# Reading a nanobody interface through its substitutions

The target was a large polyvalent protein associated domain-containing protein, possibly a single domain of it: MGGEGRMKYKCIKEMCLPKCDGDGFEIPNEYGFVTVGSIWERDDGTSFIGGDVHLDSLNDDSDFGWLEMPLEDLRENFVLIE

The starting binder was a 122-residue nanobody: QVQLQESGGGLVQPGGSLRLSCSASGSISELPLMGWYRQALGKQRELVANIFIGGRANYIDSVKGRFTISRDNAKNMVYLQMNSLKPEDTAVYFCNAVRPSPNNPFSIEYYWGQGTQVTVSS

Backbone model:
């Protein structure tokens, strides 16, 4: 307990999002899916710059390695599990 | 608003083939993700296959190697080629489209067709 600082979330609403390149620009006509039941970990080091939270994938097979979104969308599409 | 219309269902013998078509119309010019779901009598609707606008396709295990999904992005059409059909493929097949909501990109809008019956029986 005492050494674990990161919160984990489970996706409860599917999302279809554009994919981005390494510089953060959308790649034309490339989309990915965030599936219900997928597991994500919030990164405390980046969570509130510009109001967005950062989530890292803990899934073996995911269209996205990470996601960034406003806190209100985290609350809408995910549930805290740890 | 998106409207979807399926065609190509019918009665076929085991081992036979059918090709389903779905046209998308309405106020949307492009659909990021389209697909096919099916619902057998007394069962829940299940994904069969979907395909992203860029061409990447996904299939459930029970249809891999037998079904092929494809799309024509210029016409907003999606197709399901169904080969080696089995009685357990009998269902109503629904065309589906998914896009991010115009008001919130982290929300999804779902669009469904009315369905087309596929019956595999000897």
């Amino acid at each position: 307990m005492g050494g674990e600082g990161r919160m984990k979330y489970k996706c409860i609403k599917e999302m279809c999002l554009p994919k981005c390149d390494g510089d953060g620009f959308e790649i034309p006509n490339e989309y990915g899916f965030v599936t219900v039941g997928s597991i994500w970990e919030r990164d405390d080091g980046t969570s509130f710059i510009g109001g967005d939270v950062h989530l890292d994938s803990l899934n073996d097979d995911s269209d996205f390695g990470w996601l960034e979104m406003p806190l209100e969308d985290l609350r809408e599409n995910f549930v805290l599990i740890e | 608003q998106v409207q979807l219309q399926e065609s190509g269902g019918g009665l076929v013998q085991p081992g036979g083939s059918l090709r389903l078509s779905c046209s998308a119309s309405g106020s949307i010019s492009e659909l990021p993700l389209m697909g096919w779901y099916r619902q057998a009598l007394g069962k829940q609707r299940e994904l069969v296959a979907n395909i992203f606008i860029g061409g990447r396709a996904n299939y459930i295990d029970s249809v891999k190697g037998r079904f092929t999904i494809s799309r024509d992005n210029a016409k907003n059409m999606v197709y399901l080629q169904m080969n080696s059909l089995k009685p357990e493929d009998t269902a109503v097949y629904f065309c589906n489209a998914v896009r991010p909501s115009p008001n919130n990109p982290f929300s999804i809008e779902y669009y469904w067709g009315q369905g087309t019956q596929v019956t595999v029986s000897s």

Numbering is sequential along each chain, with no antibody scheme applied. All structures and binding effects described here came from computation, not experiment.

The site combined strands, loops and a helix. On one side, the binder's CDR1 and CDR2 gathered around the target's Asn29 and Tyr31 to Phe33, with binder Arg56 reaching target Asp63. On the other, CDR3 lay along the target's Glu14 to Leu17 and extended to Met69, Pro70 and the helical Asp73. Each mutant was built from the current lead and compared with it, beginning with the starting binder.

## p.Pro32Asn + p.Phe52Met + p.Arg56Ser + p.Tyr110Trp

This mutant was predicted to bind far worse, and no reliable complex emerged. Binder Pro32 and Phe52 had packed against target Tyr31, Arg56 had formed a salt bridge with target Asp63, and Tyr110 had hydrogen-bonded to target Glu14. Serine cannot form a salt bridge, but any of the four substitutions could have contributed.

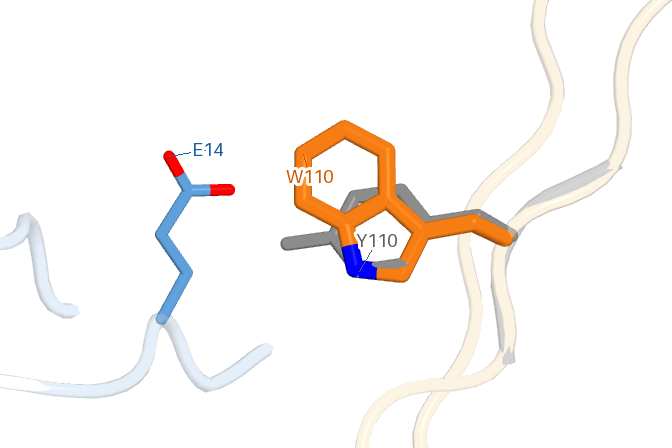
The p.Tyr110Trp substitution near target Glu14, overlaid on the lead's pose, with the old side chain gray, the new one orange and target residues blue. Throughout, dashed lines are the polar contacts of just the one model drawn; the description keeps to bonds found in a majority of the models.

## p.Phe106Tyr + p.Ser107Asn

Predicted binding was reduced. In CDR3, Tyr106 kept phenylalanine's contacts with the target's Met15, Leu17, Met69, Pro70 and Asp73. Asn107 grazed target Glu76, where serine had made no steady contact. These small differences did not explain the decline.

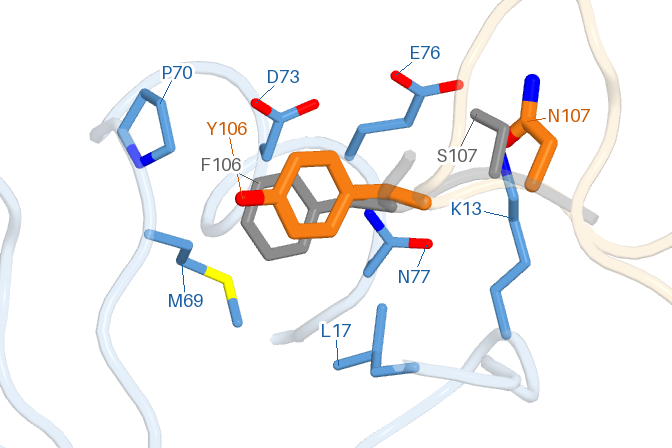
The p.Phe106Tyr + p.Ser107Asn pair with target Lys13, Leu17, Met69, Asp73 and Glu76.

## p.Phe52Ile + p.Phe106Leu

The pair was predicted to be severely damaging, leaving the binder's placement uncertain. Its Phe52 had covered target Tyr31 and Gly32, while Phe106 had filled the patch around target Met69. Both replacements were hydrophobic, suggesting that ring size or flatness mattered at one or both positions.

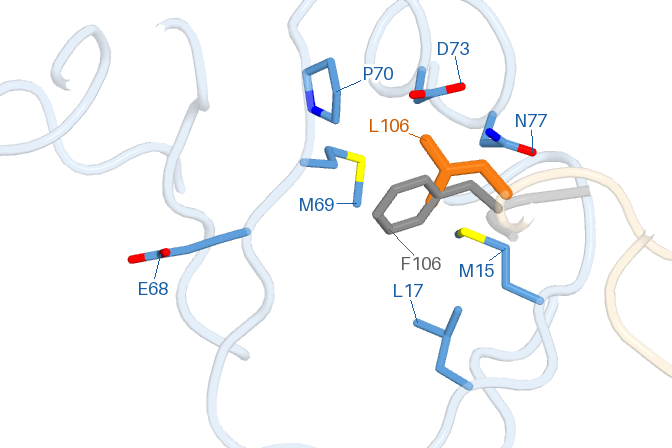
An overlay of p.Phe106Leu on the lead's pose, beside target Met15, Leu17 and Met69.

## p.Ile53Phe + p.Phe106Asn + p.Ile108Lys + p.Tyr110His

These substitutions were expected to reduce affinity sharply and gave no dependable pose. Binder Ile53 had touched target Asn29 and Tyr31, and Ile108 had rested on target Glu14 to Cys16 and Phe33. Polar Asn106 and charged Lys108 probably suited their largely nonpolar surroundings poorly, though the changes at 53 and 110 may also have counted.

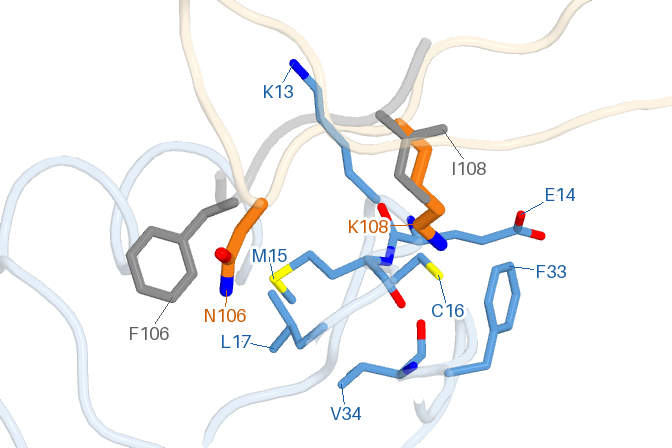
The p.Phe106Asn + p.Ile108Lys pair on the lead's pose, near target Met15, Cys16 and Phe33.

## p.Pro105Ile + p.Phe106Tyr + p.Ile108Leu

Predicted binding improved, and this mutant became the current lead. Like proline, Ile105 only brushed target Cys16 and Leu17. Tyr106 retained the ring's packing, while Leu108 kept target Glu14 to Cys16 but lost Phe33. The contacts offered no clear explanation, although replacing proline may have let CDR3 settle more comfortably.

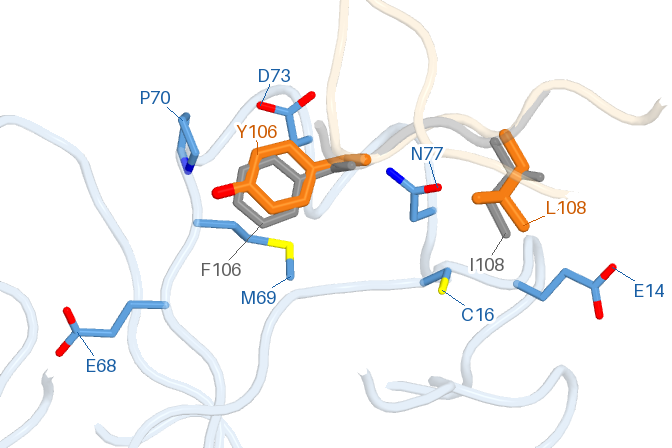
The p.Phe106Tyr + p.Ile108Leu pair with target Glu14, Cys16, Glu68 and Met69.

## p.Glu30Asn + p.Ser101Thr

This mutant was predicted to bind worse. In CDR1, Asn30 exchanged glutamate's packing against target Tyr31 for a hydrogen bond to it. Binder position 101 had no steady contact before or after. A new hydrogen bond thus did not guarantee a gain, perhaps because it replaced useful packing.

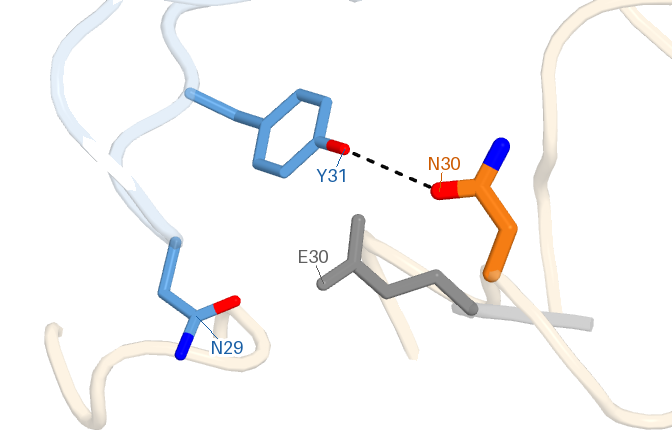
The p.Glu30Asn substitution beside target Asn29 and Tyr31.

## p.Tyr106Leu + p.Leu108Arg

Predicted binding fell steeply, and the complex could not be modelled with confidence. The binder lost its ring against target Met69 and Pro70 and gained a charge where leucine had packed on target Glu14 to Cys16. The nearby glutamate was apparently not enough to make this combination favorable.

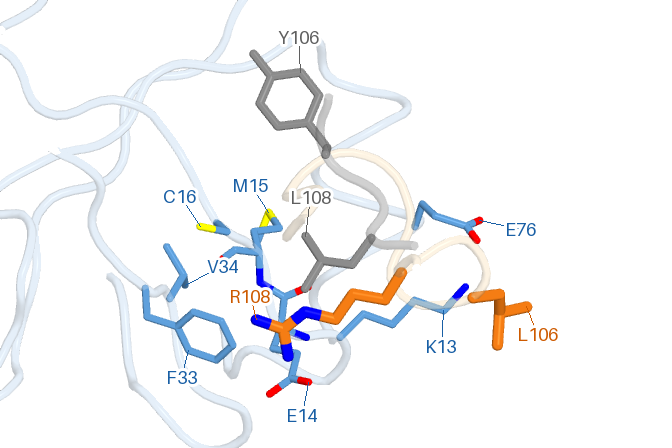
The p.Tyr106Leu + p.Leu108Arg pair overlaid on the lead's pose, near target Glu14, Met15 and Phe33.

## p.Asn104Leu + p.Tyr106Asp + p.Leu108Val + p.Tyr110Phe

The combination was predicted to be highly damaging and yielded no trustworthy pose. Leu104 and Phe110 lacked the polar groups with which the lead had hydrogen-bonded to target Asp73 and Glu14, respectively. Val108 offered less packing surface, and Asp106 may have been repelled by target Asp73.

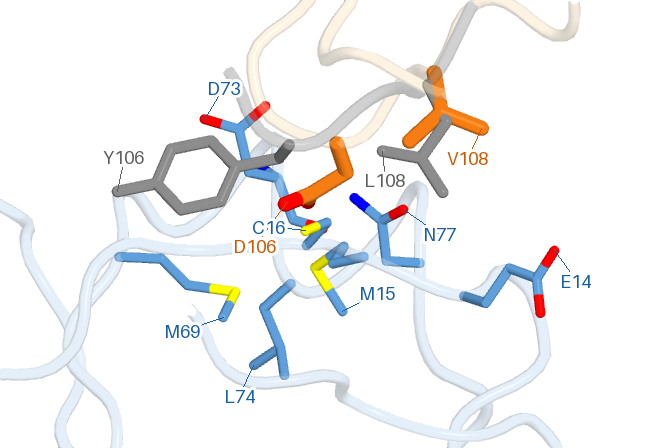
The p.Tyr106Asp + p.Leu108Val pair on the lead's pose, with target Met15, Met69 and Asp73.

## p.Ile53Leu + p.Tyr106Phe + p.Tyr110Glu

This mutant was predicted to bind much worse. Phe106 preserved the ring's packing, but Leu53 lost target Tyr31 and kept only Asn29. Glu110 made no steady contact, whereas tyrosine had both packed on and hydrogen-bonded to target Glu14. Those losses, and possible repulsion between the glutamates, were the likeliest causes.

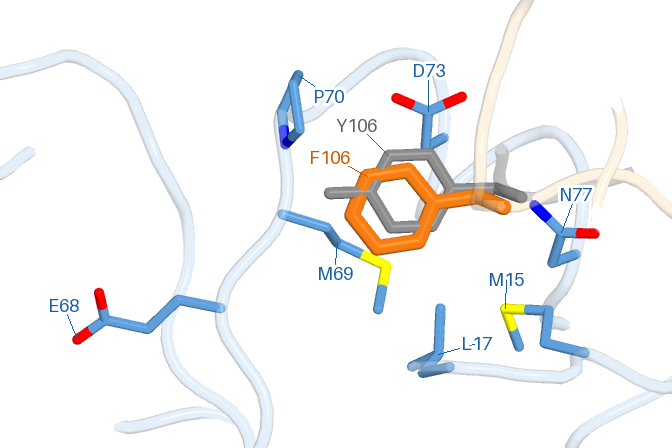
The p.Tyr106Phe substitution among target Met15, Leu17, Met69 and Pro70.

## p.Leu31Tyr + p.Val98Ile + p.Ser101Thr + p.Ser107Asn

Together these were expected to enhance affinity, and all four entered the current lead. Asn107 gained a hydrogen bond to target Lys13, while binder positions 31, 98 and 101 still had no steady contact. The bond may have helped, but so might indirect effects on loop shape. Thr101 and Asn107 had each appeared in a poorer mutant, so those results had not ruled them out.

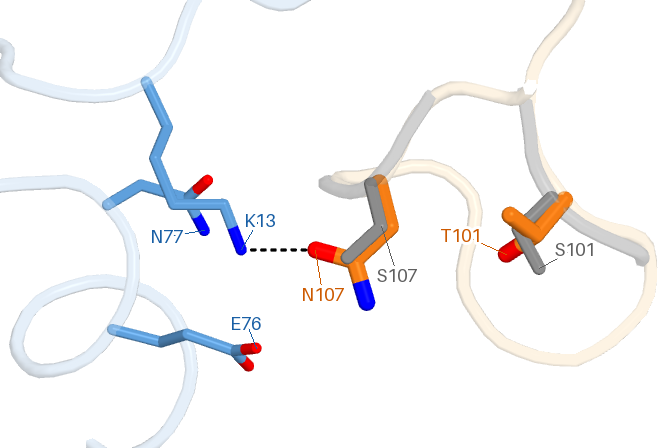
The p.Ser107Asn + p.Ser101Thr pair with target Lys13, Glu76 and Asn77.

## p.Pro32Asn + p.Phe52Leu + p.Ile53Val + p.Asn104Phe

A large loss of affinity was predicted, with no convincing bound arrangement. Three substitutions altered binder residues that had packed around target Tyr31, and the fourth removed the amide that had bonded to target Asp73. Both sides of the interface were probably weakened.

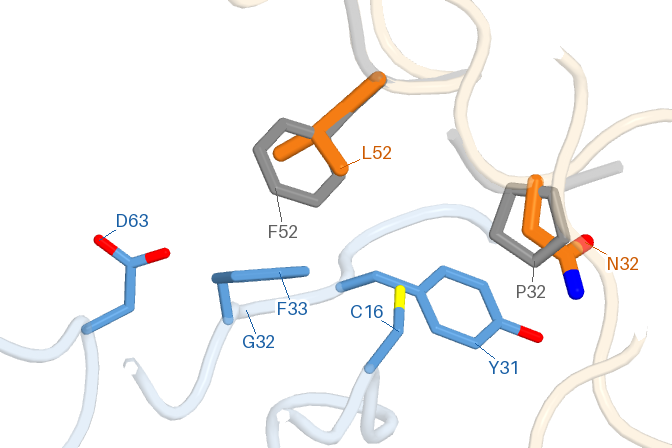
The p.Phe52Leu + p.Pro32Asn pair overlaid on the lead's pose, beside target Tyr31, Gly32 and Phe33.

## p.Pro100Tyr + p.Tyr106His + p.Leu108Arg

Predicted binding was greatly reduced, and the pose was unresolved. Binder Pro100 had only grazed target Cys16 but may have shaped CDR3. Tyr106 had by now shown a hydrogen bond to the backbone of target Glu68 alongside its packing. The smaller, more polar histidine might have preserved neither, while Arg108 again put charge at a packing position.

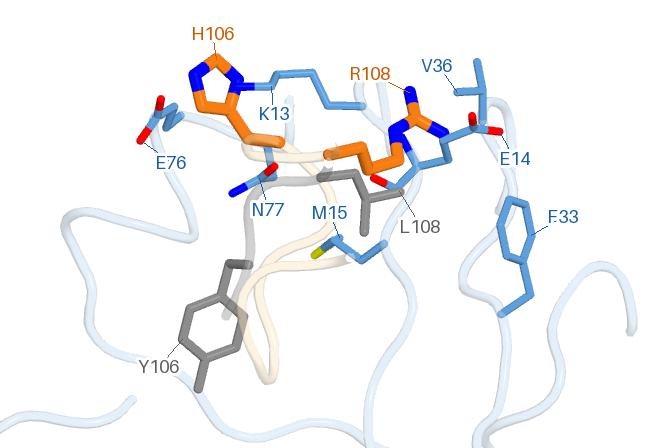
The p.Tyr106His + p.Leu108Arg pair on the lead's pose, near target Glu14, Met15 and Phe33.

## p.Pro32Trp + p.Arg56Ala + p.Pro100Phe

This mutant was predicted to bind far worse and could not be placed reliably. Binder Arg56, despite lying near the like-charged target Lys19, had engaged target Asp63 and the backbone of target Tyr31. Alanine's side chain could do neither. Exchanging two prolines for bulky aromatics may also have distorted the loops.

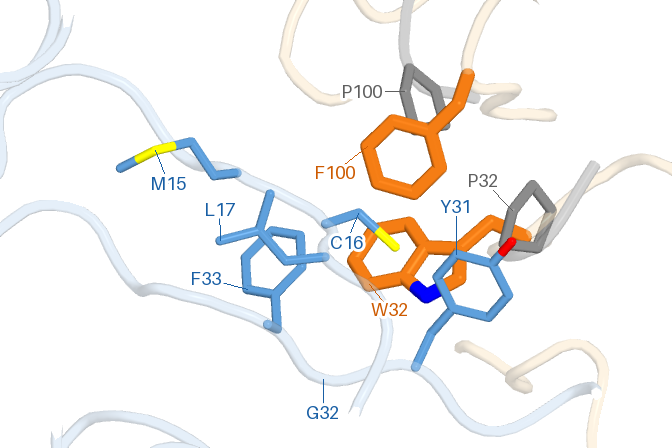
An overlay of p.Pro32Trp + p.Pro100Phe on the lead's pose, with target Cys16, Tyr31 and Phe33.

## p.Phe52Pro + p.Asn104Pro + p.Ile105Leu + p.Asn107Gln

These substitutions were expected to reduce affinity severely, and no credible pose remained. The prolines removed the binder's ring against target Tyr31 and its hydrogen-bond donor to Asp73, while restricting the backbone. Any effect of the milder changes, at Ile105 on target Leu17 and Asn107 by target Lys13, could not be separated.

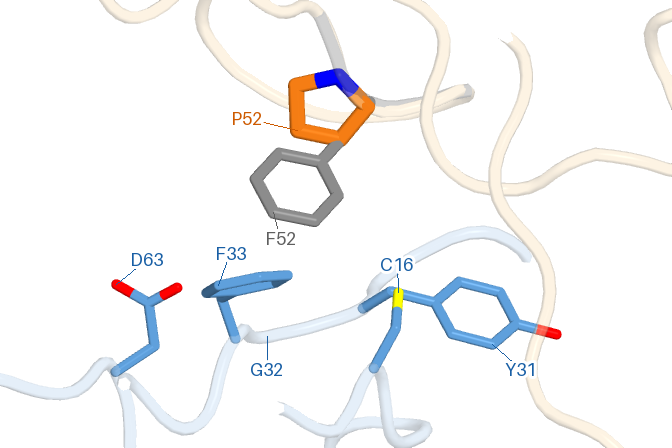
The p.Phe52Pro substitution on the lead's pose, near target Tyr31, Gly32 and Asp63.

## p.Asn103Asp + p.Ile105Pro + p.Tyr106Phe

Predicted binding was essentially unchanged, so the current lead stayed. Binder position 103 made no steady contact either way. Pro105 merely brushed target Cys16 and Leu17, whereas isoleucine had packed on Leu17. Phe106 kept the ring's packing without the bond to target Glu68. Small gains and losses may have cancelled.

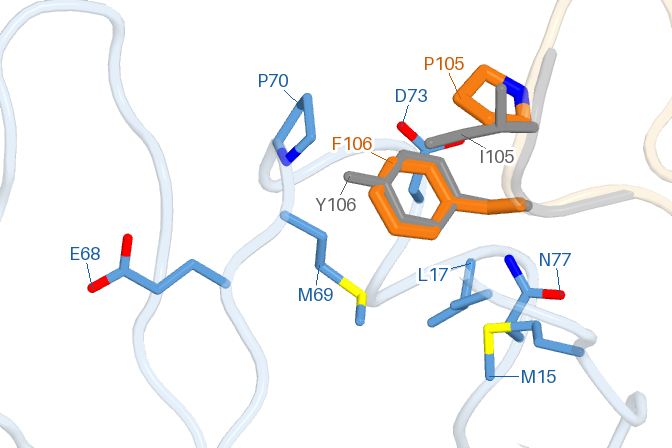
The p.Tyr106Phe + p.Ile105Pro pair with target Leu17, Glu68 and Met69.

## p.Pro32Tyr + p.Gly54Ile + p.Ile105Val + p.Leu108Phe

The set was predicted to be very damaging, leaving the binding mode in doubt. It added bulk at binder positions facing target Tyr31, Asn29 and Glu14 to Cys16, while shortening the side chain on target Leu17. Crowding was plausible, as was backbone strain from replacing glycine in CDR2.

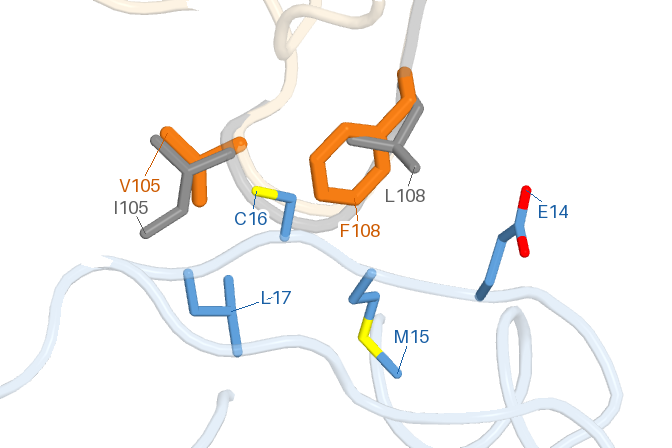
The p.Leu108Phe + p.Ile105Val pair overlaid on the lead's pose, along target Glu14 to Leu17.

## p.Pro32Leu + p.Asn104His + p.Tyr106Met

Much weaker binding was predicted, without a dependable complex. Flexible Met106 may have failed to cover the target's Met69 patch as a ring had, and His104 may not have reproduced asparagine's bond to target Asp73. The binder also lost the proline against target Tyr31.

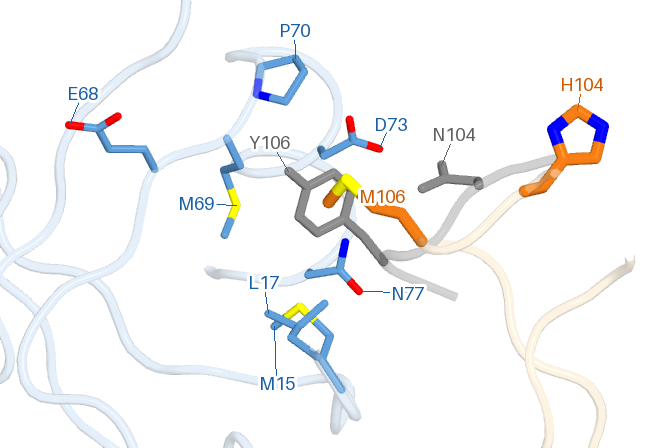
The p.Tyr106Met + p.Asn104His pair on the lead's pose, near target Met69, Pro70 and Asp73.

## p.Pro32Val + p.Ile105Thr + p.Asn107Thr

Predicted binding dropped heavily, and the binder's position was uncertain. Thr105 offered less nonpolar surface to target Leu17, and Thr107 had less reach toward target Lys13. Even compact valine at binder position 32 came with a large loss, hinting that proline's rigidity mattered beside target Tyr31.

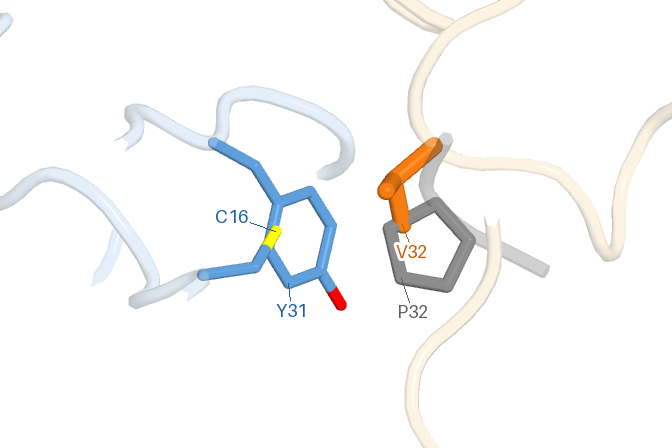
The p.Pro32Val substitution beside target Cys16 and Tyr31.

## p.Asn103Asp + p.Tyr106Phe

This pair was predicted to be advantageous and was carried forward. Asp103 made no steady contact, and Phe106 kept its packing but lost the bond to target Glu68. The bond from binder Asn107 to target Lys13 also disappeared, so the contacts did not explain the gain. However, the mutant that combined this pair with Pro105 had only matched the same lead, which suggested that Ile105 on target Leu17 was beneficial.

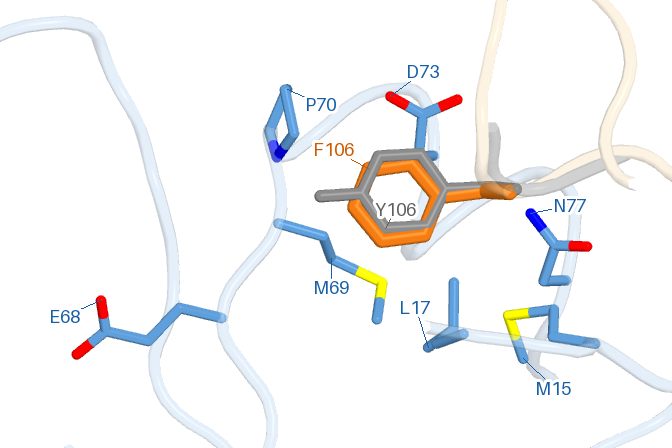
The p.Tyr106Phe substitution with target Met15, Leu17, Glu68, Met69 and Asp73.

## The resulting design

That mutant was the best overall, with a confidently modelled interface and predicted binding far better than at the start. It carried p.Leu31Tyr + p.Val98Ile + p.Ser101Thr + p.Asn103Asp + p.Pro105Ile + p.Ser107Asn + p.Ile108Leu, and position 106 had returned to phenylalanine.

Its sequence was: QVQLQESGGGLVQPGGSLRLSCSASGSISEYPLMGWYRQALGKQRELVANIFIGGRANYIDSVKGRFTISRDNAKNMVYLQMNSLKPEDTAVYFCNAIRPTPDNIFNLEYYWGQGTQVTVSS

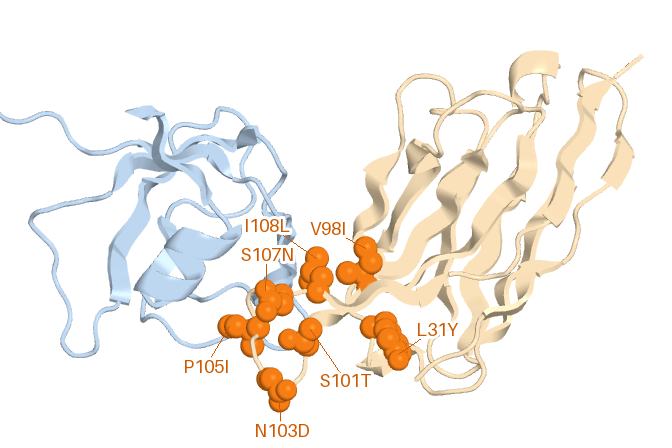
The whole final complex, with the target pale blue, the binder pale orange and side chains differing from the start as orange spheres.

## What this target wants from a binder

The predictions favored phenylalanine or tyrosine at binder position 106, covering target Met15, Leu17, Met69, Pro70 and Asp73. Beside it, they favored isoleucine at 105 on target Leu17, and leucine or isoleucine at 108 along target Glu14 to Cys16. Around target Tyr31 to Phe33, they favored keeping the binder's Pro32, Leu33, Phe52 and Ile53, though Leu33 was never varied. Three polar binder residues persisted throughout the leads: Arg56 paired with target Asp63, Asn104 with target Asp73 and Tyr110 with target Glu14.

The predictions argued against other residues at 106, positive charge at 108, an acid at 110, and replacing Pro32, Phe52 or those polar partners. Because substitutions always came in groups, these warnings remained inferences. Overall, the modelled gains came from preserving the main packing and adjusting its surroundings, and extra hydrogen bonds alone were a poor guide.